# Mutating a minibinder against 4-diphosphocytidyl-2-C-methyl-D-erythritol kinase

The target is this kinase from Pseudomonadota: MQEASGLAPAPLPFQGRAMSLRETAYAKINLALHVRRRRDDGYHELETLFAFVDAGDELTAKPAPADSLRVFGEFGGALDDPFGNIVAKALGTLPHGEGWAVTLEKHLPVAAGLGGGSADAGAVFRMVERSHGLPADWHARAARLGADVPACVESAACIGRGTGTELEPIPNDLAGTPVLLVNPRIPLATGPVFKAWDGVDRGALEGATAREVAFAGRNDLEAPALSLVPEIGAVLVTLRQTGGWLTRMSGSGATCFALYDTPEQRDLAQAAMPPSWWTLGGALR

The starting design is a 64-residue minibinder: SAKEELEKVKKKAKELEEKGLVKVLNIIIIEKIGDTLRLTYEIAIQDPETGEYTKITITIEKPR

Predicted complex (target, then binder):
Amino acid sequence: MQEASGLAPAPLPFQGRAMSLRETAYAKINLALHVRRRRDDGYHELETLFAFVDAGDELTAKPAPADSLRVFGEFGGALDDPFGNIVAKALGTLPHGEGWAVTLEKHLPVAAGLGGGSADAGAVFRMVERSHGLPADWHARAARLGADVPACVESAACIGRGTGTELEPIPNDLAGTPVLLVNPRIPLATGPVFKAWDGVDRGALEGATAREVAFAGRNDLEAPALSLVPEIGAVLVTLRQTGGWLTRMSGSGATCFALYDTPEQRDLAQAAMPPSWWTLGGALR
Amino acid sequence: SAKEELEKVKKKAKELEEKGLVKVLNIIIIEKIGDTLRLTYEIAIQDPETGEYTKITITIEKPR
């Protein structure tokens, strides 16, 4: 590559590195989620501890004359939202050369409290960062795509405030912790769950580290979600019997999680789940 | 069926166009490939900050 332009770009061109980029859209969970008030605009003021599992959807990108997206996988065939694809929107808001041929293999259930599409968008941001760098206002662009997208860009444990877009770091003493995710295969939209919240401010997040915040915290959306999808209760009861040290619903549900001391405990717990439920075993990042 | 899936896609596209969120350029093909349906369409998505449209071709593979 003897270019006469006189430029000395620090990063190699996308085509000069690997022929394709890969990223995992790590499943997002809320180790704690405190709802502080309902805002005048209908959104809610939240305080949450975001954490990320080392598994999720899988994305690839390679150079192409124009943008294209191929979606497949266990949850890739959901035609109910073919036009609201957040990956397509992320590509549209981020400079990335002439075009990318992107594949998206969906492993995470939709409307499940796992950040699914937001995690996919976050993976796109990371692929663009590796190949072209992100624009200075990337956080605003991410926030416009969805409240969870800014947290999903780095996919590292953090505190979220506001609607979940105001991020601050936290010492992460939970990295490597074995985790099991379980969903009864019942979709649950976020809006109805927030609408069912009783409006009671039960107090702020407390703690100086990820472990402290998770242990002291709660999920204020758990009771509302149970009122809409009682099966969440069966998931929580079953998970609590598996010897983990923390069991809680993630986000607005219906996915629940449990944390374990060892991978062997997690693997035994996963094997004990009814086959009709969806499960994902992993470790916290 | 392919015809039923096409009608669902057309209905959703019309809903989004009425909301001003998407311009549907083409619903190109629906193919049967073994036990899989492959749906390919072309849309333009508006960047809400700049107002500019970005074209993308999307292919979804669905069992059946």

The site centres on a target strand, Ser68 to Phe72, and the nearby loop from Leu79 to Phe83. The binder's third strand pairs with the target strand through backbone hydrogen bonds, while its helix and other strands gather around target Phe83. Further out, binder Glu49 forms a salt bridge with target Arg144. All structures and outcomes here are predictions and could be mistaken.

1. The first candidate mutates arginine 38 to glutamate in the binder's second strand, where the arginine has no steady contact with the target. Computed binding goes up, and this becomes the working design. Glu38 forms a salt bridge with target Arg70, although binder Val9 slips off target Phe83. The gain probably comes from offering Arg70 an opposite charge in place of a like one.

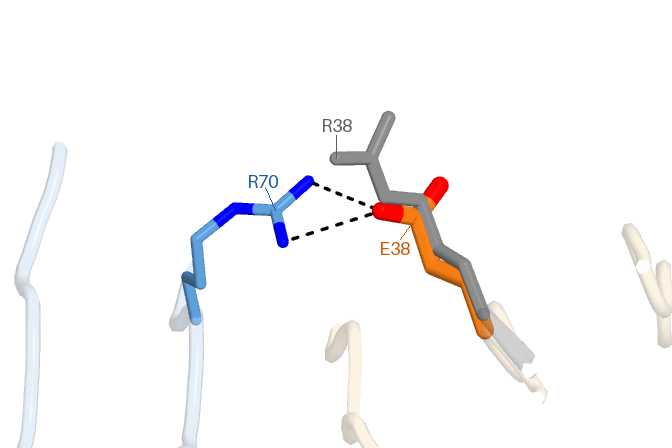
Arginine 38 to glutamate beside target Arg70, with the old side chain gray, the new one orange and target residues blue. In every panel, a dashed line is a polar contact in that particular model; the text counts only contacts that most of the models share.

2. Next come valine 9 to glutamate in the helix and valine 22 to tyrosine in the first strand. Val9 now has no lasting contact, and Val22 rests on target Phe83. Computed binding is essentially unchanged, so neither mutation is kept. Glu9 finds no partner, while Tyr22 keeps Phe83 and hydrogen-bonds to target Lys89. Binder Glu61 loses its backbone bond to target Val71, among other losses that may offset the gain.

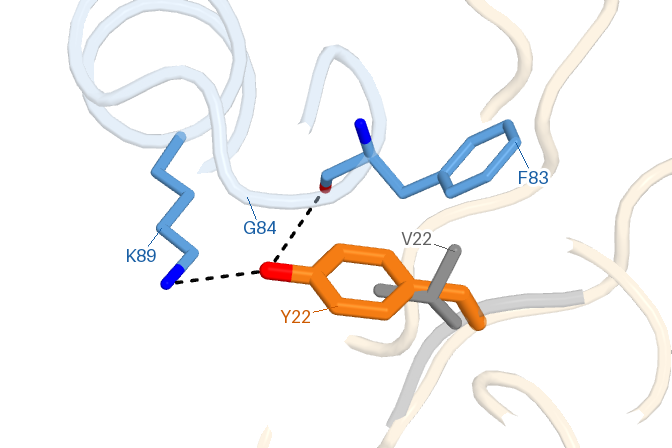
Valine 22 to tyrosine, with target Phe83, Gly84 and Lys89.

3. Two helix mutations go in together, lysine 12 to arginine and leucine 16 to tyrosine. Lys12 only grazes target Asp80, and Leu16 lies against target Phe83. The modelled interface improves, and both are carried forward. Arg12 forms a salt bridge with target Asp81 and leans on Phe83, while Tyr16 spreads over Asp81, Phe83 and Gly84. Large side chains with polar ends seem to suit this acidic, aromatic loop, though their contributions cannot be separated.

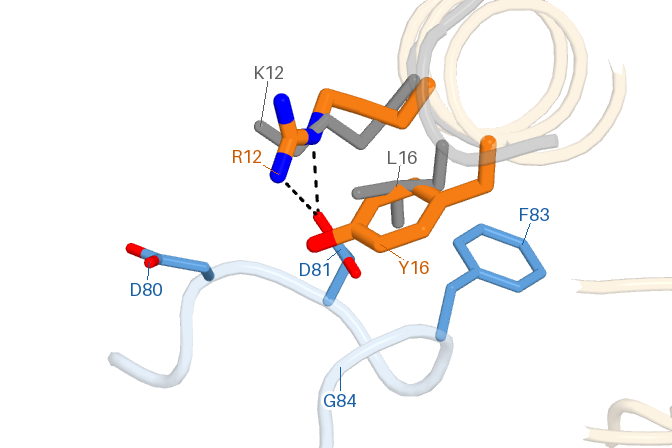
Lysine 12 to arginine and leucine 16 to tyrosine, with target Asp80, Asp81, Phe83 and Gly84.

4. In the third strand, the mutation is isoleucine 58 to asparagine, at a residue that sits against target Leu69 and Pro82. Computed binding drops sharply, and Ile58 stays. The binder can no longer be placed on the target with confidence, so there are no new contacts to read. An amide is presumably costly to bury among these nonpolar groups, and asparagine is also a poorer strand former.

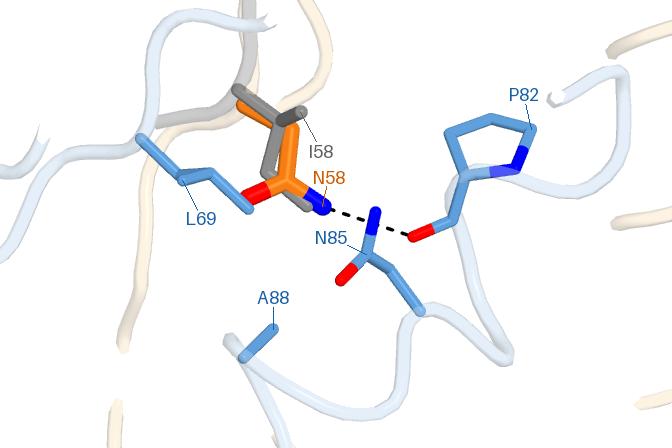
Isoleucine 58 to asparagine, with target Leu69, Pro82, Asn85 and Ala88.

5. One position along, this candidate tries threonine 59 to isoleucine. Thr59 makes backbone hydrogen bonds to target Leu69 and Val71 and lies against Arg70. Computed binding goes up, and the working design takes Ile59. The same contacts persist, and binder Thr57 now touches target Ser68. Isoleucine may cover the aliphatic stem of Arg70 better while keeping the branched shape that strands favor.

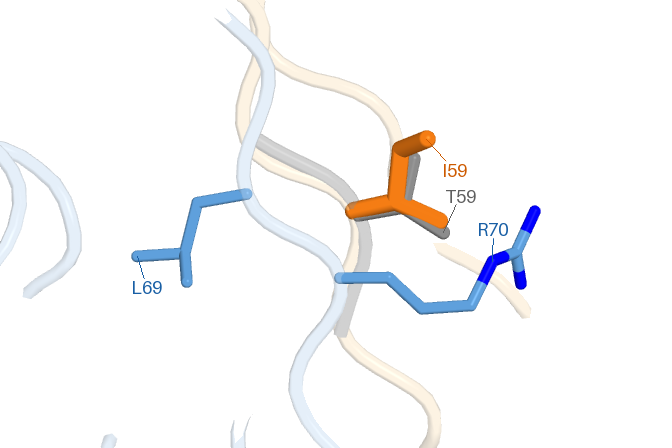
Threonine 59 to isoleucine, with target Leu69 and Arg70.

6. Back in the helix, lysine 8 to arginine replaces a residue with no stable target contact. The modelled interface is about as good as before, and Lys8 remains. Arg8 also finds no steady partner here, which would explain the indifference, and a new contact between binder Ile60 and target Pro82 brings no evident benefit.

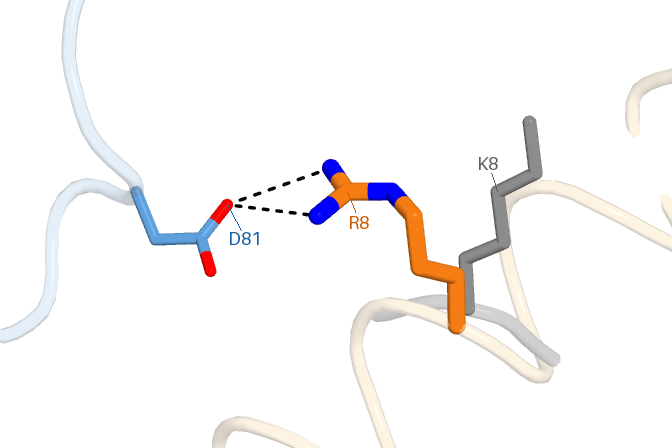
Lysine 8 to arginine, with target Asp81.

7. The mutation lysine 62 to glutamate falls at the end of the third strand, where the lysine brushes target Gly77 and Asp80. The modelled interface deteriorates badly, and the candidate is dropped. Glu62 settles against Gly77, and contacts appear elsewhere, including a hydrogen bond from binder Tyr41 to the backbone of target Pro82. Those do not explain the loss. More likely the acidic loop repels a negative charge, so even a lightly touching lysine can matter.

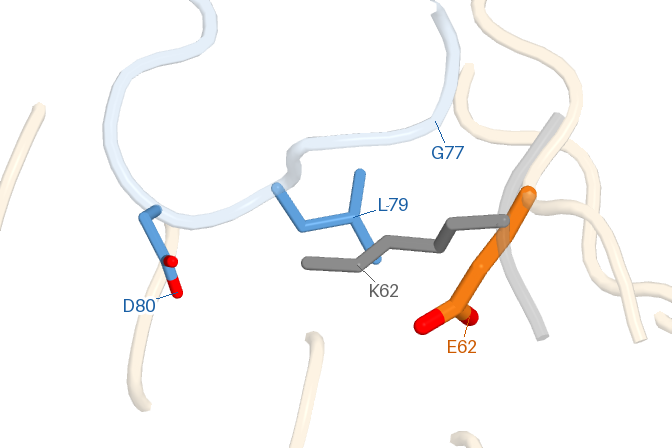
Lysine 62 to glutamate, with target Gly77, Leu79 and Asp80.

8. Here the helix carries valine 9 to tryptophan, where the valine just reaches target Phe83. Computed binding goes down, so Val9 is retained. The indole does lie against target Pro82 and Phe83, and the contacts alone give no reason for the decline. Its bulk may disturb how the helix sits on the loop.

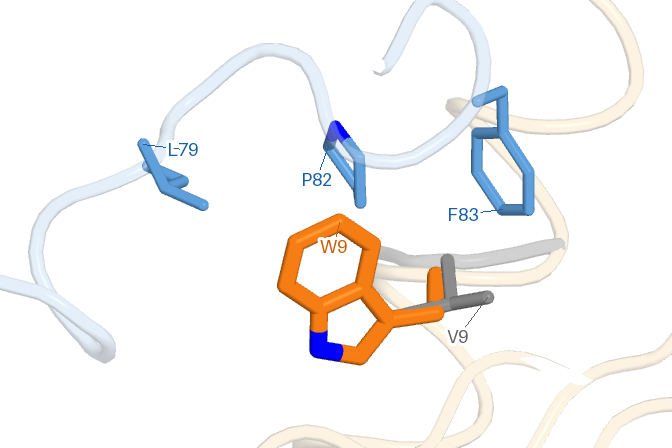
Valine 9 to tryptophan, with target Leu79, Pro82 and Phe83.

9. This candidate combines valine 9 to leucine and alanine 13 to glutamate in the helix with isoleucine 43 to valine in the second strand. Ala13 and Ile43 rest on target Phe83, which Val9 skims. The modelled interface deteriorates, and none is kept. All three new residues touch Phe83. A carboxylate beside the ring and near the target's aspartates could be unfavorable, as could reshaping the nonpolar packing, but no one mutation can be blamed.

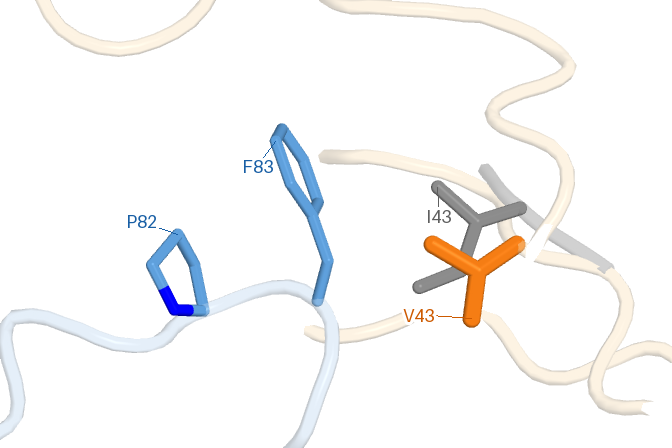
Isoleucine 43 to valine, with target Pro82 and Phe83.

10. Valine 9 to leucine is now paired with glutamate 38 to aspartate. Val9 has its light contact with target Phe83, and Glu38 its salt bridge with target Arg70. Computed binding falls steeply, leaving the working design as it is. Leu9 meets target Pro82 and Phe83, but Asp38 scarcely reaches Arg70, and binder Thr57, Ile58 and Ile60 lose side-chain contacts along the target strand. Aspartate is plausibly too short for the bridge, though Leu9 may share the responsibility.

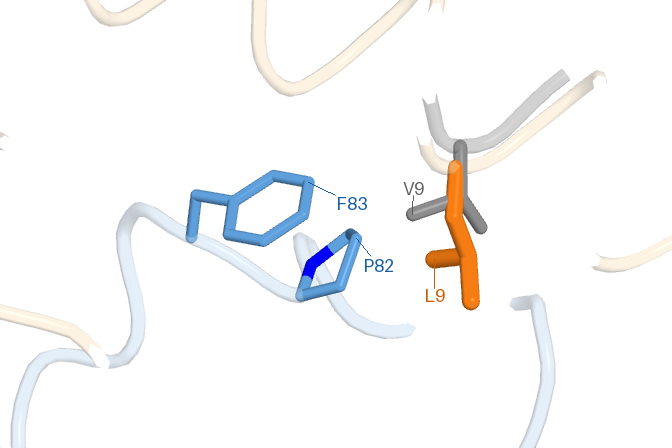
Valine 9 to leucine, with target Pro82 and Phe83.

11. The next pair is valine 9 to tyrosine and isoleucine 59 to valine. Val9 grazes target Phe83, while Ile59 bonds to the target strand's backbone and covers Arg70. Computed binding goes down, and both are discarded. Tyr9 gains no real hold on Phe83. Val59 keeps the isoleucine's contacts, but binder Thr57 leaves target Ser68. Either extra bulk at 9 or thinner cover for Arg70 could be the cause.

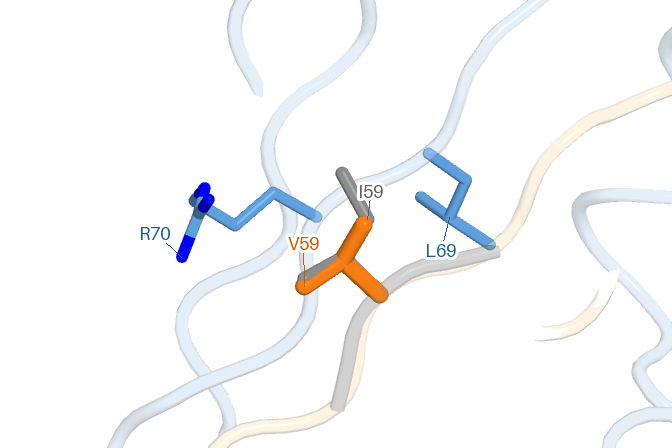
Isoleucine 59 to valine, with target Leu69 and Arg70.

12. Near the start of the third strand, lysine 55 to proline replaces a residue in marginal contact with target Asp67. The modelled interface improves, and Pro55 joins the working design. It touches Asp67 just as lightly, and binder Thr57 loses target Ser68, so the contacts do not account for the gain. Proline might stiffen the backbone leading into the paired stretch.

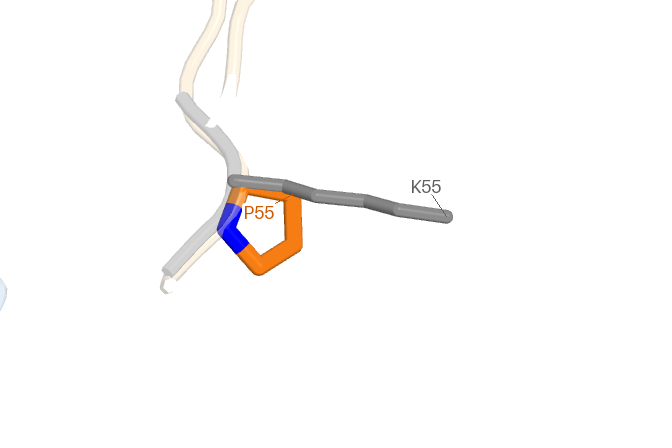
Lysine 55 to proline, with no target residue near enough to be drawn.

13. This candidate brings together lysine 8 to arginine, isoleucine 28 to aspartate in the first strand, and tyrosine 41 to glutamine in the second. Lys8 and Ile28 have no steady target contacts, and Tyr41 lies on target Pro82 and Phe83. Computed binding goes up, and all three are kept. Arg8 now forms a salt bridge with target Asp80, Gln41 hydrogen-bonds to that residue's backbone, and Asp28 stays clear of the target. The loop sits differently: binder Arg12, Ala13 and Ile43 release Phe83, Ala13 meets Pro82, and Val9 and the like-charged Glu5 approach Asp80. Since Arg8 alone made no difference earlier, removing the tyrosine ring may let Asp80 come within its reach, but the credit belongs to the set.

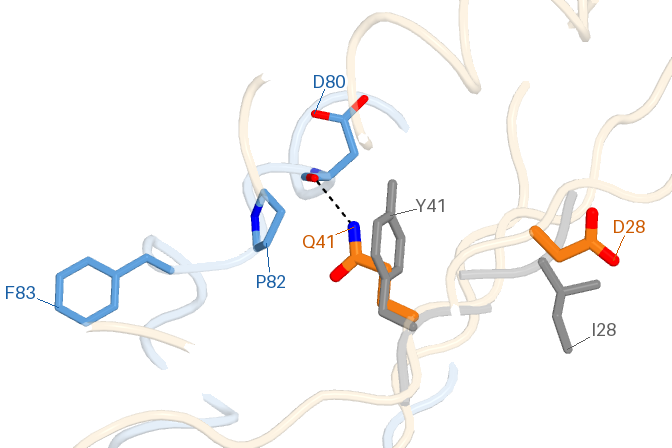
Tyrosine 41 to glutamine and isoleucine 28 to aspartate, with target Asp80, Pro82 and Phe83.

14. In the helix, the mutations are arginine 12 to glutamate and tyrosine 16 to glutamate. Arg12 forms a salt bridge with target Asp81 and touches Pro82, while Tyr16 hydrogen-bonds to Asp81 and covers Pro82 and Phe83. The modelled interface deteriorates severely, and neither is adopted. Glu12 sits close to target Asp80 and Asp81, Glu16 keeps only Phe83, and binder Ala13 loses Pro82. Repulsion and lost bonds together are the likely cause.

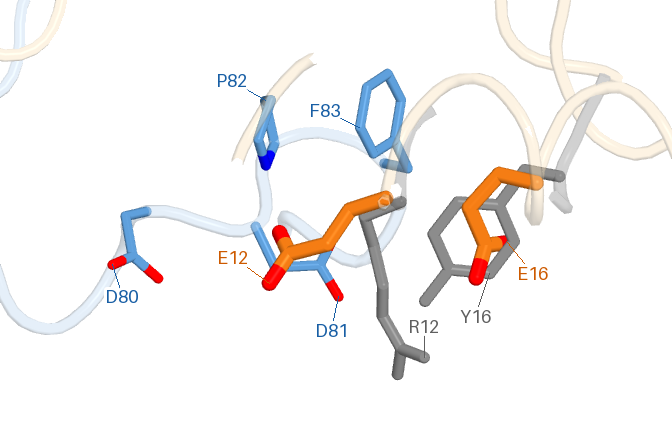
Tyrosine 16 to glutamate and arginine 12 to glutamate, with target Asp80, Asp81, Pro82 and Phe83.

The best design is candidate 13, with a confidently modelled interface and computed binding far above the start. It carries Arg8, Arg12, Tyr16, Asp28, Glu38, Gln41, Pro55 and Ile59: SAKEELERVKKRAKEYEEKGLVKVLNIDIIEKIGDTLELTQEIAIQDPETGEYTPITIIIEKPR

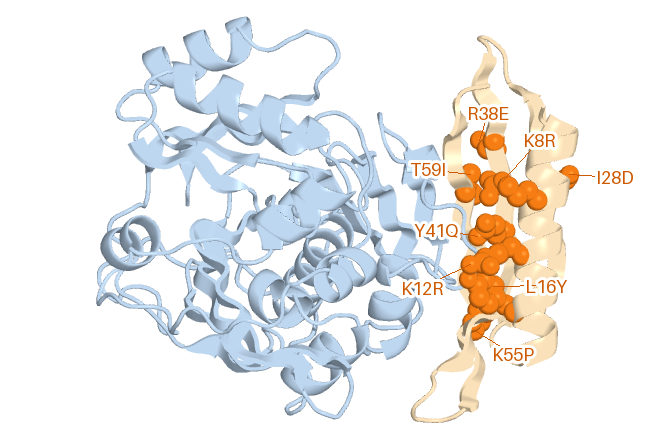
The whole final complex, with the target pale blue, the binder pale orange and side chains that differ from the start as orange spheres.

Against this target, the predictions favor a binder strand paired with the target's edge through positions 57, 59 and 61, with nonpolar Ile58 on target Leu69 and Ile59 over target Arg70. Arg70 also wants acidic partners with enough reach, as binder Glu38 and Glu61 provide. The target's Asp80 and Asp81 call for positive charges and hydrogen-bond donors, here binder Arg8, Arg12, Lys62, Tyr16 and Gln41. Target Pro82 and Phe83 take nonpolar cover from binder positions 9, 13, 16, 21, 22, 43 and 45, and proline is favored at 55. The predictions argue against asparagine at 58, added negative charge at 62 or at 12 and 16 together, and bulky tryptophan at 9. Less certainly, they also disfavor leucine or tyrosine at 9 and a shorter acid at 38.